# Shaping a nanobody against Streptomyces SsgD

A lone tryptophan marks the site on Streptomyces SsgD considered here, lying among largely hydrophobic strand residues bordered by loops. All structures and binding effects below are computed rather than measured, and may be mistaken.

Target sequence: MLRTVEQSIPAHLVNGTPPIASMTVRLVYTADDPLAVRMTFPAAASLHGSSVTWVFARDLLDSGLRAPSGRGDVRIRPCGRTRTTVELRSPQGVALLRFATGRLRHFLLHSYTAVPADLESRALGIDAALAALLPGARDTQE

Starting nanobody: QVQLQESGGGLVQPGGSLRLSCAASGTTFLFFGTGWYRQAPGKERELVASINFATGPKYAESVEGRFTISRDNVKNTLYLQMNSLKPEDTAMYYCRDAVSGSWGQGTQVTVSS

Predicted complex (target, then binder):
Amino acid sequence: MLRTVEQSIPAHLVNGTPPIASMTVRLVYTADDPLAVRMTFPAAASLHGSSVTWVFARDLLDSGLRAPSGRGDVRIRPCGRTRTTVELRSPQGVALLRFATGRLRHFLLHSYTAVPADLESRALGIDAALAALLPGARDTQE
Amino acid sequence: QVQLQESGGGLVQPGGSLRLSCAASGTTFLFFGTGWYRQAPGKERELVASINFATGPKYAESVEGRFTISRDNVKNTLYLQMNSLKPEDTAMYYCRDAVSGSWGQGTQVTVSS
């Protein structure tokens, strides 16, 4: 079995009216898709129990903890010393999620124990690695 | 705590149109799971249309092609445009926020000749 790292992390949606909504999101990394991170929103994304998953590069998350990163559907940037903003863009609008940076860093460190950054190409072929960098399915039920 | 208020219901003839509104406060209601339900007398509430940020609109088969769900993030308002209305669309219509689980008080839609 290829190694999988999963972490449930509190997130705050910060682009609405006060009070800011709080939710738990699930981050998943698996060695069989070593360039990608999956962020899943089980409760907030569907009224029929369908989960919603955003797929983006692990390197984007890592870079985004240090400086504004990303130009596509997922953009990540620091917010002070202890928080990180993840911006999700779709035709429906823009969502701004705020996370504790330490929680995201902990997830990244665990993901690097499964597949170190310098071994990503060996764990997955180039065509599959390129596919992992594209926005993936947003609904895990098809 | 989220507060939801529906409006826009009324009496309309078959084939007519109505636009429902749901104003929300106290939440980021419009960015994640939200939708419209309806309840006819003696029946359970059924999901009519939903929208979430990632996948966009989804519709019950009975209303697909006739109803359009949309949202205005600035006004924090959810809409349901209902066209080609039929008598079986007669119901109390409710909006719901899946994150909080909150419901509005409803707005009556009556389609009769």
């Amino acid at each position: 079995m290829l190694r999988t790292v999963e972490q449930s992390i509190p997130a705050h949606l910060v682009n609405g009216t006060p009070p800011i909504a709080s939710m738990t999101v699930r981050l998943v990394y698996t060695a069989d898709d070593p360039l990608a991170v999956r962020m899943t929103f089980p409760a907030a994304a569907s009224l029929h129990g369908s989960s919603v998953t955003w797929v983006f590069a692990r390197d984007l998350l890592d870079s985004g903890l240090r400086a504004p990163s990303g130009r596509g559907d997922v953009r990540i940037r620091p917010c002070g010393r202890t928080r990180t903003t993840v911006e999700l863009r779709s035709p429906q609008g823009v969502a701004l999620l705020r996370f504790a940076t330490g929680r995201l860093r902990h997830f990244l460190l665990h993901s690097y124990t499964a597949v170190p950054a310098d071994l990503e190409s060996r764990a997955l072929g180039i065509d599959a690695a390129l596919a992992a960098l594209l926005p993936g399915a947003r609904d895990t039920q098809e | 705590q989220v507060q939801l208020q529906e409006s826009g219901g009324g009496l309309v003839q078959p084939g007519g149109s109505l636009r429902l509104s749901c104003a929300a406060s106290g939440t980021t209601f419009l960015f994640f799971g939200t939708g419209w339900y309806r309840q006819a007398p003696g029946k359970e509430r059924e999901l009519v249309a939903s929208i979430n940020f990632a996948t966009g609109p989804k519709y019950a088969e009975s209303v697909e092609g006739r109803f359009t769900i949309s949202r205005d993030n600035v006004k924090n308002t959810l809409y349901l445009q209902m066209n080609s209305l039929k008598p079986e669309d007669t119901a109390m219509y409710y909006c719901r926020d899946a994150v909080s689980g909150s419901w509005g008080q409803g707005t009556q839609v009556t389609v009769s000749s």

Numbering is sequential along each chain. In the starting model, the binder's CDR2 meets that tryptophan, target Trp54, while CDR1 rests against target Leu13, Met23 and Phe41. Framework, CDR2 and CDR3 residues gather around target Leu47. Each mutant is made from, and compared with, the best design so far, called the working design.

## 1. G26F+T28L+T55N

In CDR1, Gly26 grazes target Thr17, Pro18 and Pro19, and Thr28 grazes target Leu13, Asn15 and Thr17; Thr55 in CDR2 has no lasting contact. The mutant is predicted to bind worse. It cannot be placed confidently, and although the larger CDR1 side chains may crowd the target loop, no single mutation can be blamed.

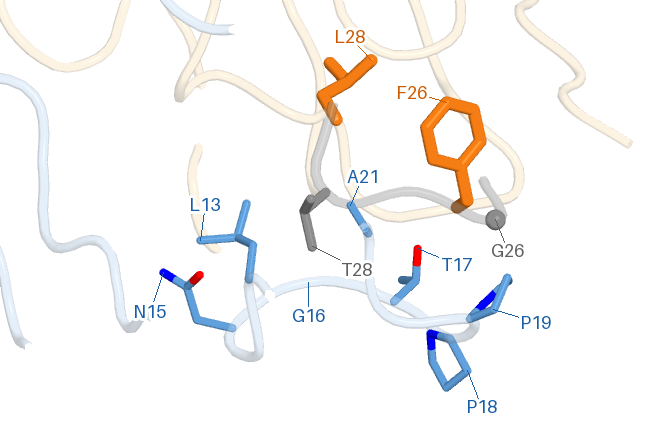
T28L and G26F overlaid on the earlier pose near target Asn15, Thr17 and Pro18, with old side chains gray, new ones orange and target residues blue. These views use one predicted model apiece and draw its polar contacts as dashes; the text counts only contacts that most of the models share.

## 2. F32P

Phe32 in CDR1 sits against a hydrophobic patch of target Leu13, Met23, Phe41, Ala95 and Leu97. With proline here, predicted affinity falls. No reliable pose emerges, probably because proline covers less of the patch and restricts the loop's backbone.

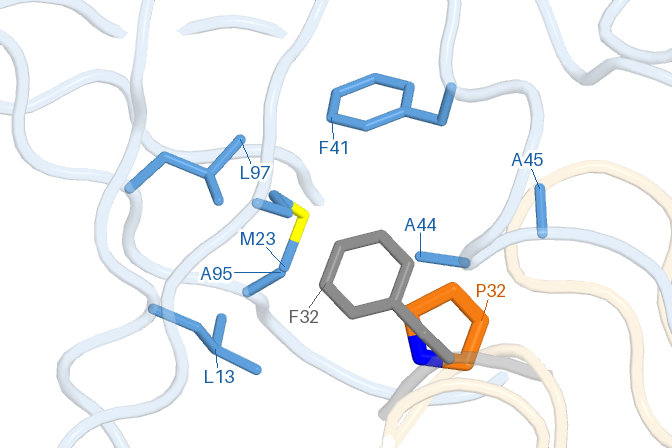
F32P overlaid on the earlier pose, with target Leu13, Met23 and Phe41.

## 3. G56L

Gly56 in CDR2 lightly brushes target Gln92. Leucine is expected to hurt. Its placement is uncertain, but the loop may need glycine's small size or backbone freedom.

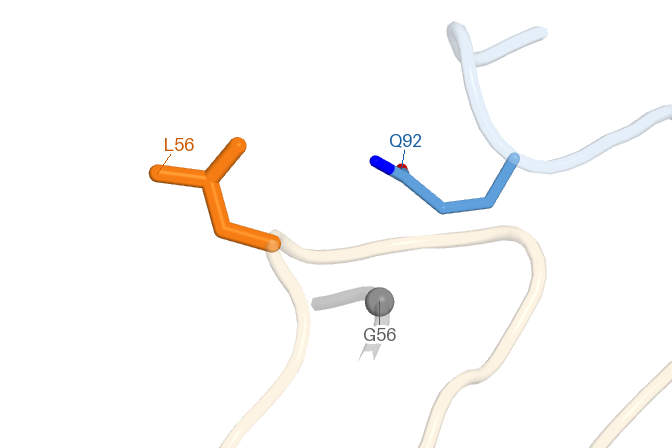
G56L beside target Gln92.

## 4. N52H+F53L

In CDR2, Asn52 skims target Ala45, Ser46, Val52 and Gln92. Binder Phe53 lies against target Trp54, Leu88, Ser90 and Gly93 through Ala95, its backbone hydrogen-bonded to Ser90. The modelled interface improves, and this mutant becomes the working design.

His52 packs against target Ser46 and Val52. Leu53 keeps the hydrogen bond and contacts target Trp54, Ser90, Gln92 and Gly93, while binder Phe32 loses target Ala95. Closer packing by histidine may supply the gain, although the mutations are not tested separately.

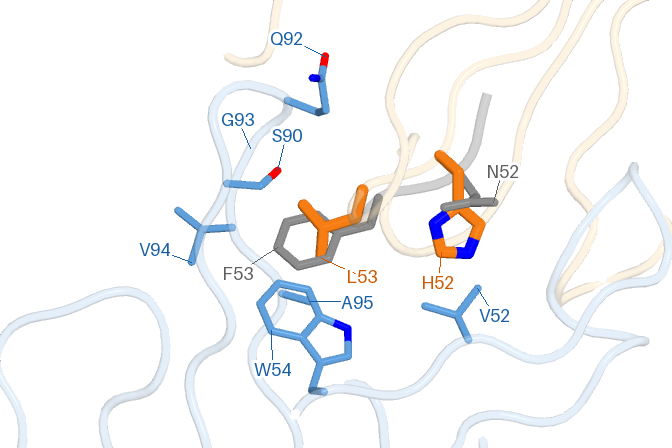
F53L and N52H with target Val52, Trp54 and Ser90.

## 5. S50L

Binder Ser50, in CDR2, touches target Leu47 and hydrogen-bonds to target His48. Predicted affinity falls sharply, and the mutant has no dependable pose. Leucine removes the hydroxyl and may be too bulky for this space, despite its hydrophobic neighbour.

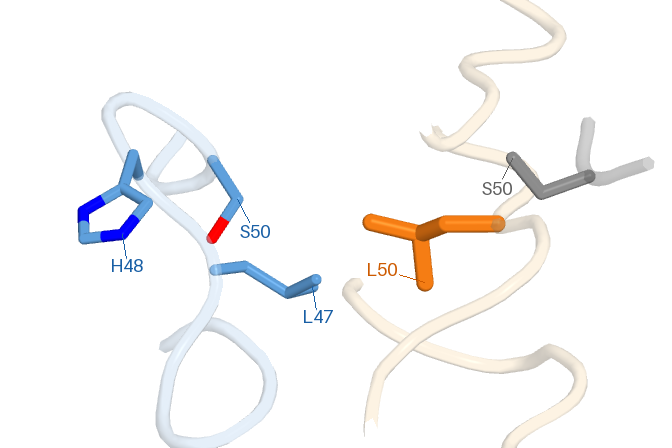
S50L with the target's Leu47, His48 and Ser50.

## 6. G26D+T28Y+F32P

Within CDR1, Gly26 grazes target Pro18 and Pro19, Thr28 contacts target Asn15 and hydrogen-bonds to its backbone, and Phe32 covers the hydrophobic patch. This mutant is expected to be a weaker binder. Its contacts are unresolved; F32P, already unfavourable alone, could account for the decline.

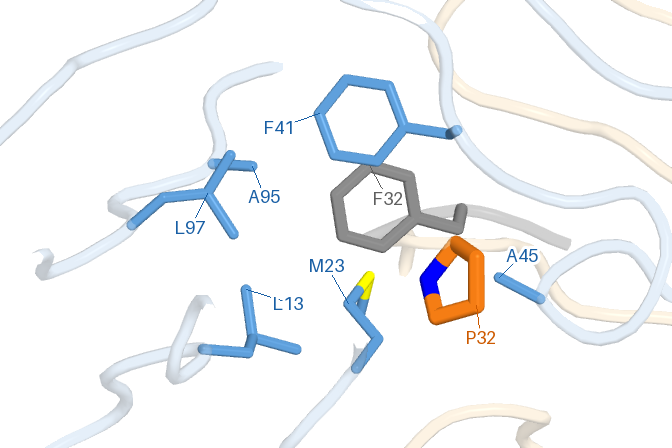
F32P among target Leu13, Met23, Phe41 and Ala45.

## 7. G26P+T27L

Gly26 and Thr27 of CDR1 both brush target Pro19, and Gly26 also reaches target Pro18. Predicted affinity is essentially unchanged, so the working design stays. Pro26 makes no steady contact, Leu27 meets target Ile20, and binder Phe32 and Leu53 gain target Ala95 and Leu88, respectively. The extra packing brings no evident benefit, which the contacts do not explain.

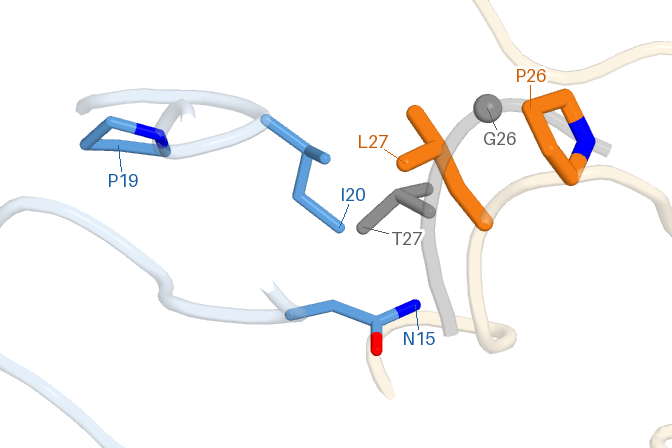
T27L and G26P near target Asn15, Pro19 and Ile20.

## 8. G33M+G56T

Gly33 in CDR1 lies just within reach of target Ala45 and Leu47, as Gly56 in CDR2 does of target Gln92. Replacing both is expected to hurt badly. No convincing pose is found. Methionine may crowd the target, and threonine may disturb CDR2 as leucine perhaps does in G56L.

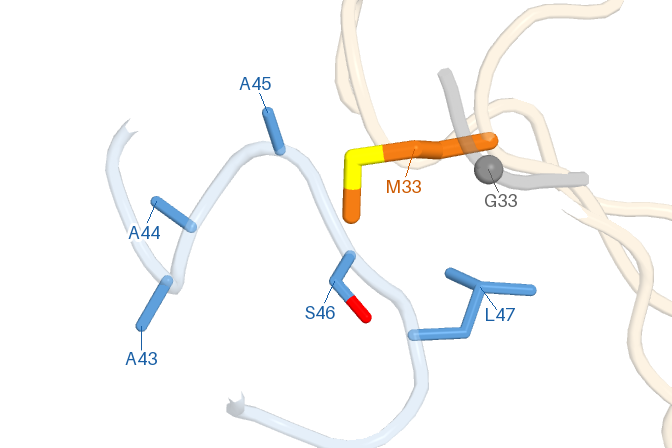
G33M overlaid on the earlier pose, beside target Ala45, Ser46 and Leu47.

## 9. F32Y+I51L+R96L

Binder Phe32 occupies the hydrophobic patch, Ile51 in CDR2 grazes target Gln92, and Arg96 in CDR3 leans on target Leu47. The mutant is predicted to bind far worse and cannot be positioned reliably. Burying tyrosine's hydroxyl among nonpolar residues is one plausible cost, and losing the arginine is another.

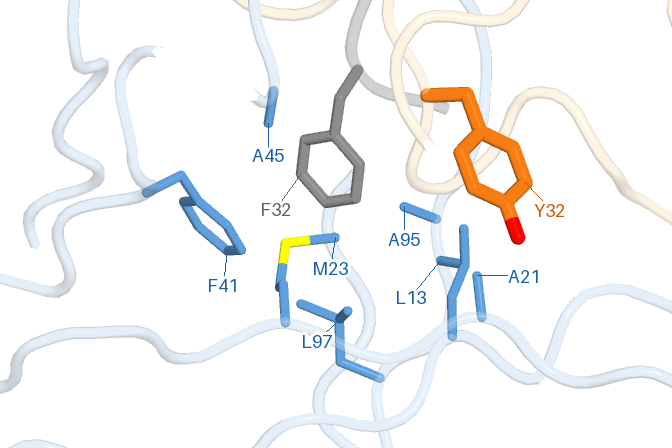
F32Y overlaid on the earlier pose, among target Leu13, Ala21, Met23 and Phe41.

## 10. F32Y+S50A+R96T

Binder Phe32 contacts the same patch, while binder Ser50 and Arg96 both touch target Leu47, the serine also bonding to target His48. The modelled interface deteriorates severely, leaving no trustworthy pose. This mutant and the previous one both introduce Tyr32 and remove Arg96, so either change could be responsible; losing the serine hydroxyl may add to the cost.

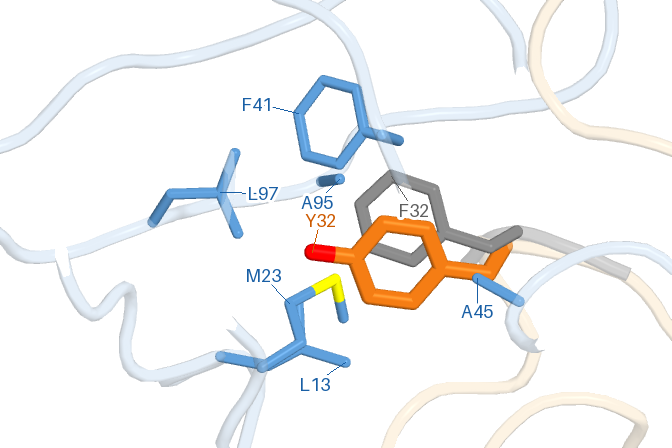
F32Y overlaid on the earlier pose, with target Phe41, Ala95 and Leu97.

## 11. F31Y+F32V+T34W

Along CDR1, Phe31 contacts target Asn15 and Ala95, Phe32 rests on the patch, and Thr34 skims target Leu47. A much weaker binder is expected. The new contacts are uncertain, but valine may underfill the patch, and tryptophan may be too large at the loop's base.

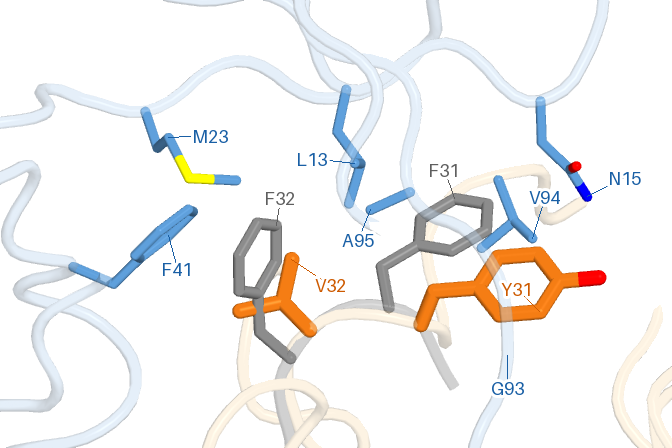
F32V and F31Y with target Leu13, Asn15, Phe41 and Ala95.

## 12. F29G+L30S+G33A

Phe29 and Leu30 in CDR1 make no persistent target contact, and Gly33 only brushes target Ala45 and Leu47. Predicted affinity rises markedly, and all three mutations enter the working design.

Ser30 hydrogen-bonds to the backbone of target Val14 and Leu96 and touches target Asn15. Gly29 grazes target Val94, and Ala33 keeps glycine's light contacts. Binder Phe31 now meets target Gln92 and Gly93 and forms a backbone-to-backbone hydrogen bond with target Val94. In exchange, binder Phe32 loses target Met23 and Leu97, and binder Ala98 loses target Ala45. Shedding idle bulk probably lets CDR1 settle against the target's backbone, though each mutation's share is unknown.

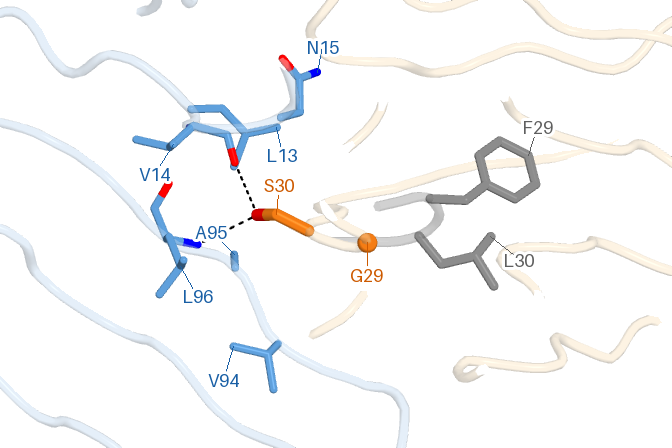
L30S and F29G, with the old binder overlaid on the new pose, near target Val14, Asn15, Val94 and Leu96.

## 13. L53D

Binder Leu53 now nestles among target Trp54, Leu88, Ser90 and Gln92 through Ala95, retaining its backbone bond to Ser90. Aspartate is expected to hurt greatly. The mutant finds no clear pose, plausibly because a carboxylate must give up water to enter this largely nonpolar pocket, which accepts both phenylalanine and leucine.

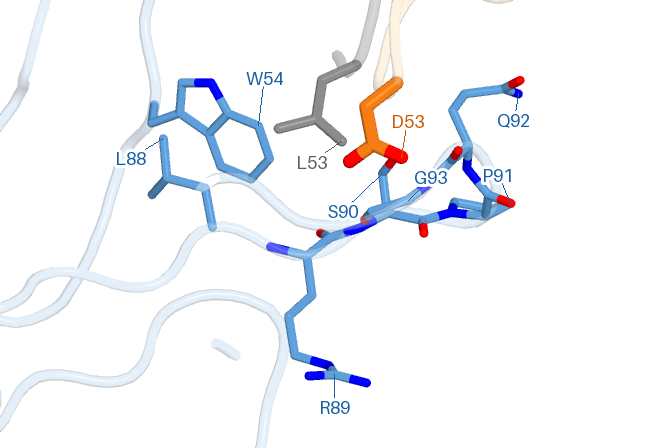
L53D overlaid on the earlier pose, with target Trp54, Leu88 and Ser90.

## 14. T27Y+I51T

Thr27 in CDR1 now hydrogen-bonds to the backbone of target Asn15, and Ile51 in CDR2 rests against target Gln92. The modelled interface deteriorates substantially.

Tyr27 contacts target Ile20 instead, and Thr51 hydrogen-bonds to Gln92. The bonds from binder Ser30 to target Leu96 and from binder Phe31 to target Val94 disappear, as does binder Leu53's packing against target Ser90. The new contacts seem to come at the price of displacing the loops.

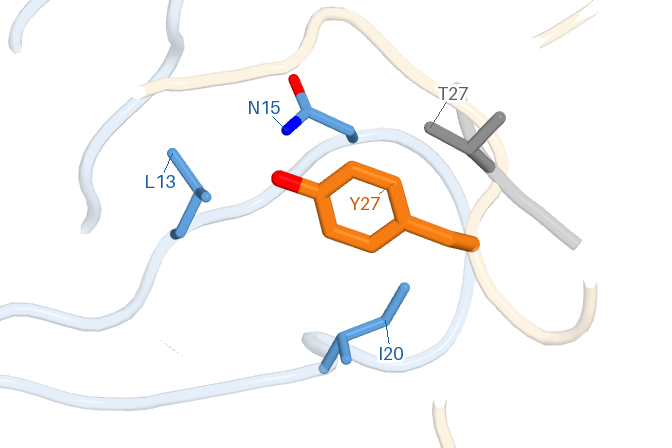
T27Y near target Leu13, Asn15 and Ile20.

## 15. F31W

Phe31 in CDR1 lies against target Gln92 and Gly93, its backbone bonded to that of target Val94. The mutant is predicted to bind better and becomes the working design. Trp31 keeps these interactions, while binder Ile51 loses its packing with Gln92. The larger ring may cover the target loop more fully, but the contacts alone do not explain the gain.

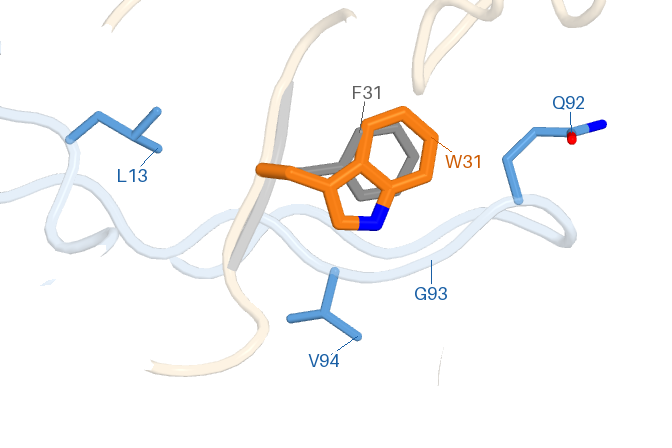
F31W with target Leu13, Gln92, Gly93 and Val94.

## What the predictions favor

The best design carries F29G+L30S+F31W+G33A+N52H+F53L. It is predicted to bind far better than the starting nanobody, with moderate confidence in its modelled interface.

Final nanobody: QVQLQESGGGLVQPGGSLRLSCAASGTTGSWFATGWYRQAPGKERELVASIHLATGPKYAESVEGRFTISRDNVKNTLYLQMNSLKPEDTAMYYCRDAVSGSWGQGTQVTVSS

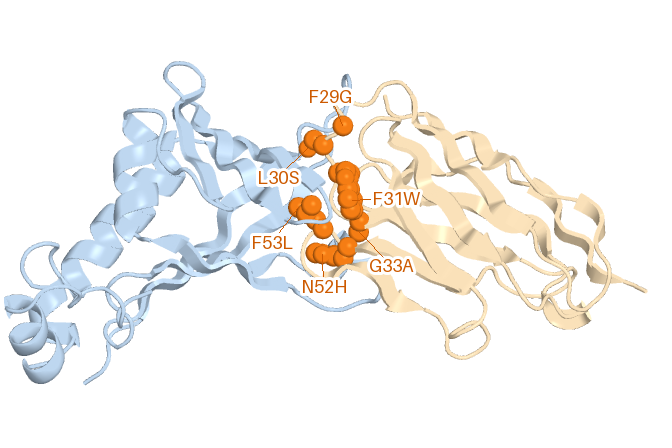
The final complex, with the target pale blue, the binder pale orange and side chains that differ from the start as orange spheres.

The predictions favor a CDR1 that hydrogen-bonds to the target's backbone. Small polar residues suit this role: binder Thr27, Thr28 and Ser30 between them engage target Val14, Asn15 and Leu96, with glycine at binder position 29. A large aromatic at binder position 31 covers target Gln92 and Gly93, and phenylalanine at 32 meets target Phe41 and Ala45.

In CDR2, the models favor a hydrophobic residue at 53 beside target Trp54, paired here with histidine at 52 against target Ser46 and Val52. Serine at binder position 50 joins binder Leu47 and Ala98 around target Leu47, while binder Val99 covers target Leu13, Ala21 and Met23.

The clearest binder changes to avoid are aspartate at 53, leucine at 50 or 56, and proline at 32. Combined mutations also caution, less directly, against tyrosine at 27 or 32, bulk at 33 or 34, and replacing Arg96. Overall, predicted binding favors hydrophobic side chains where the target has room for them, and small residues where the binder must approach its backbone.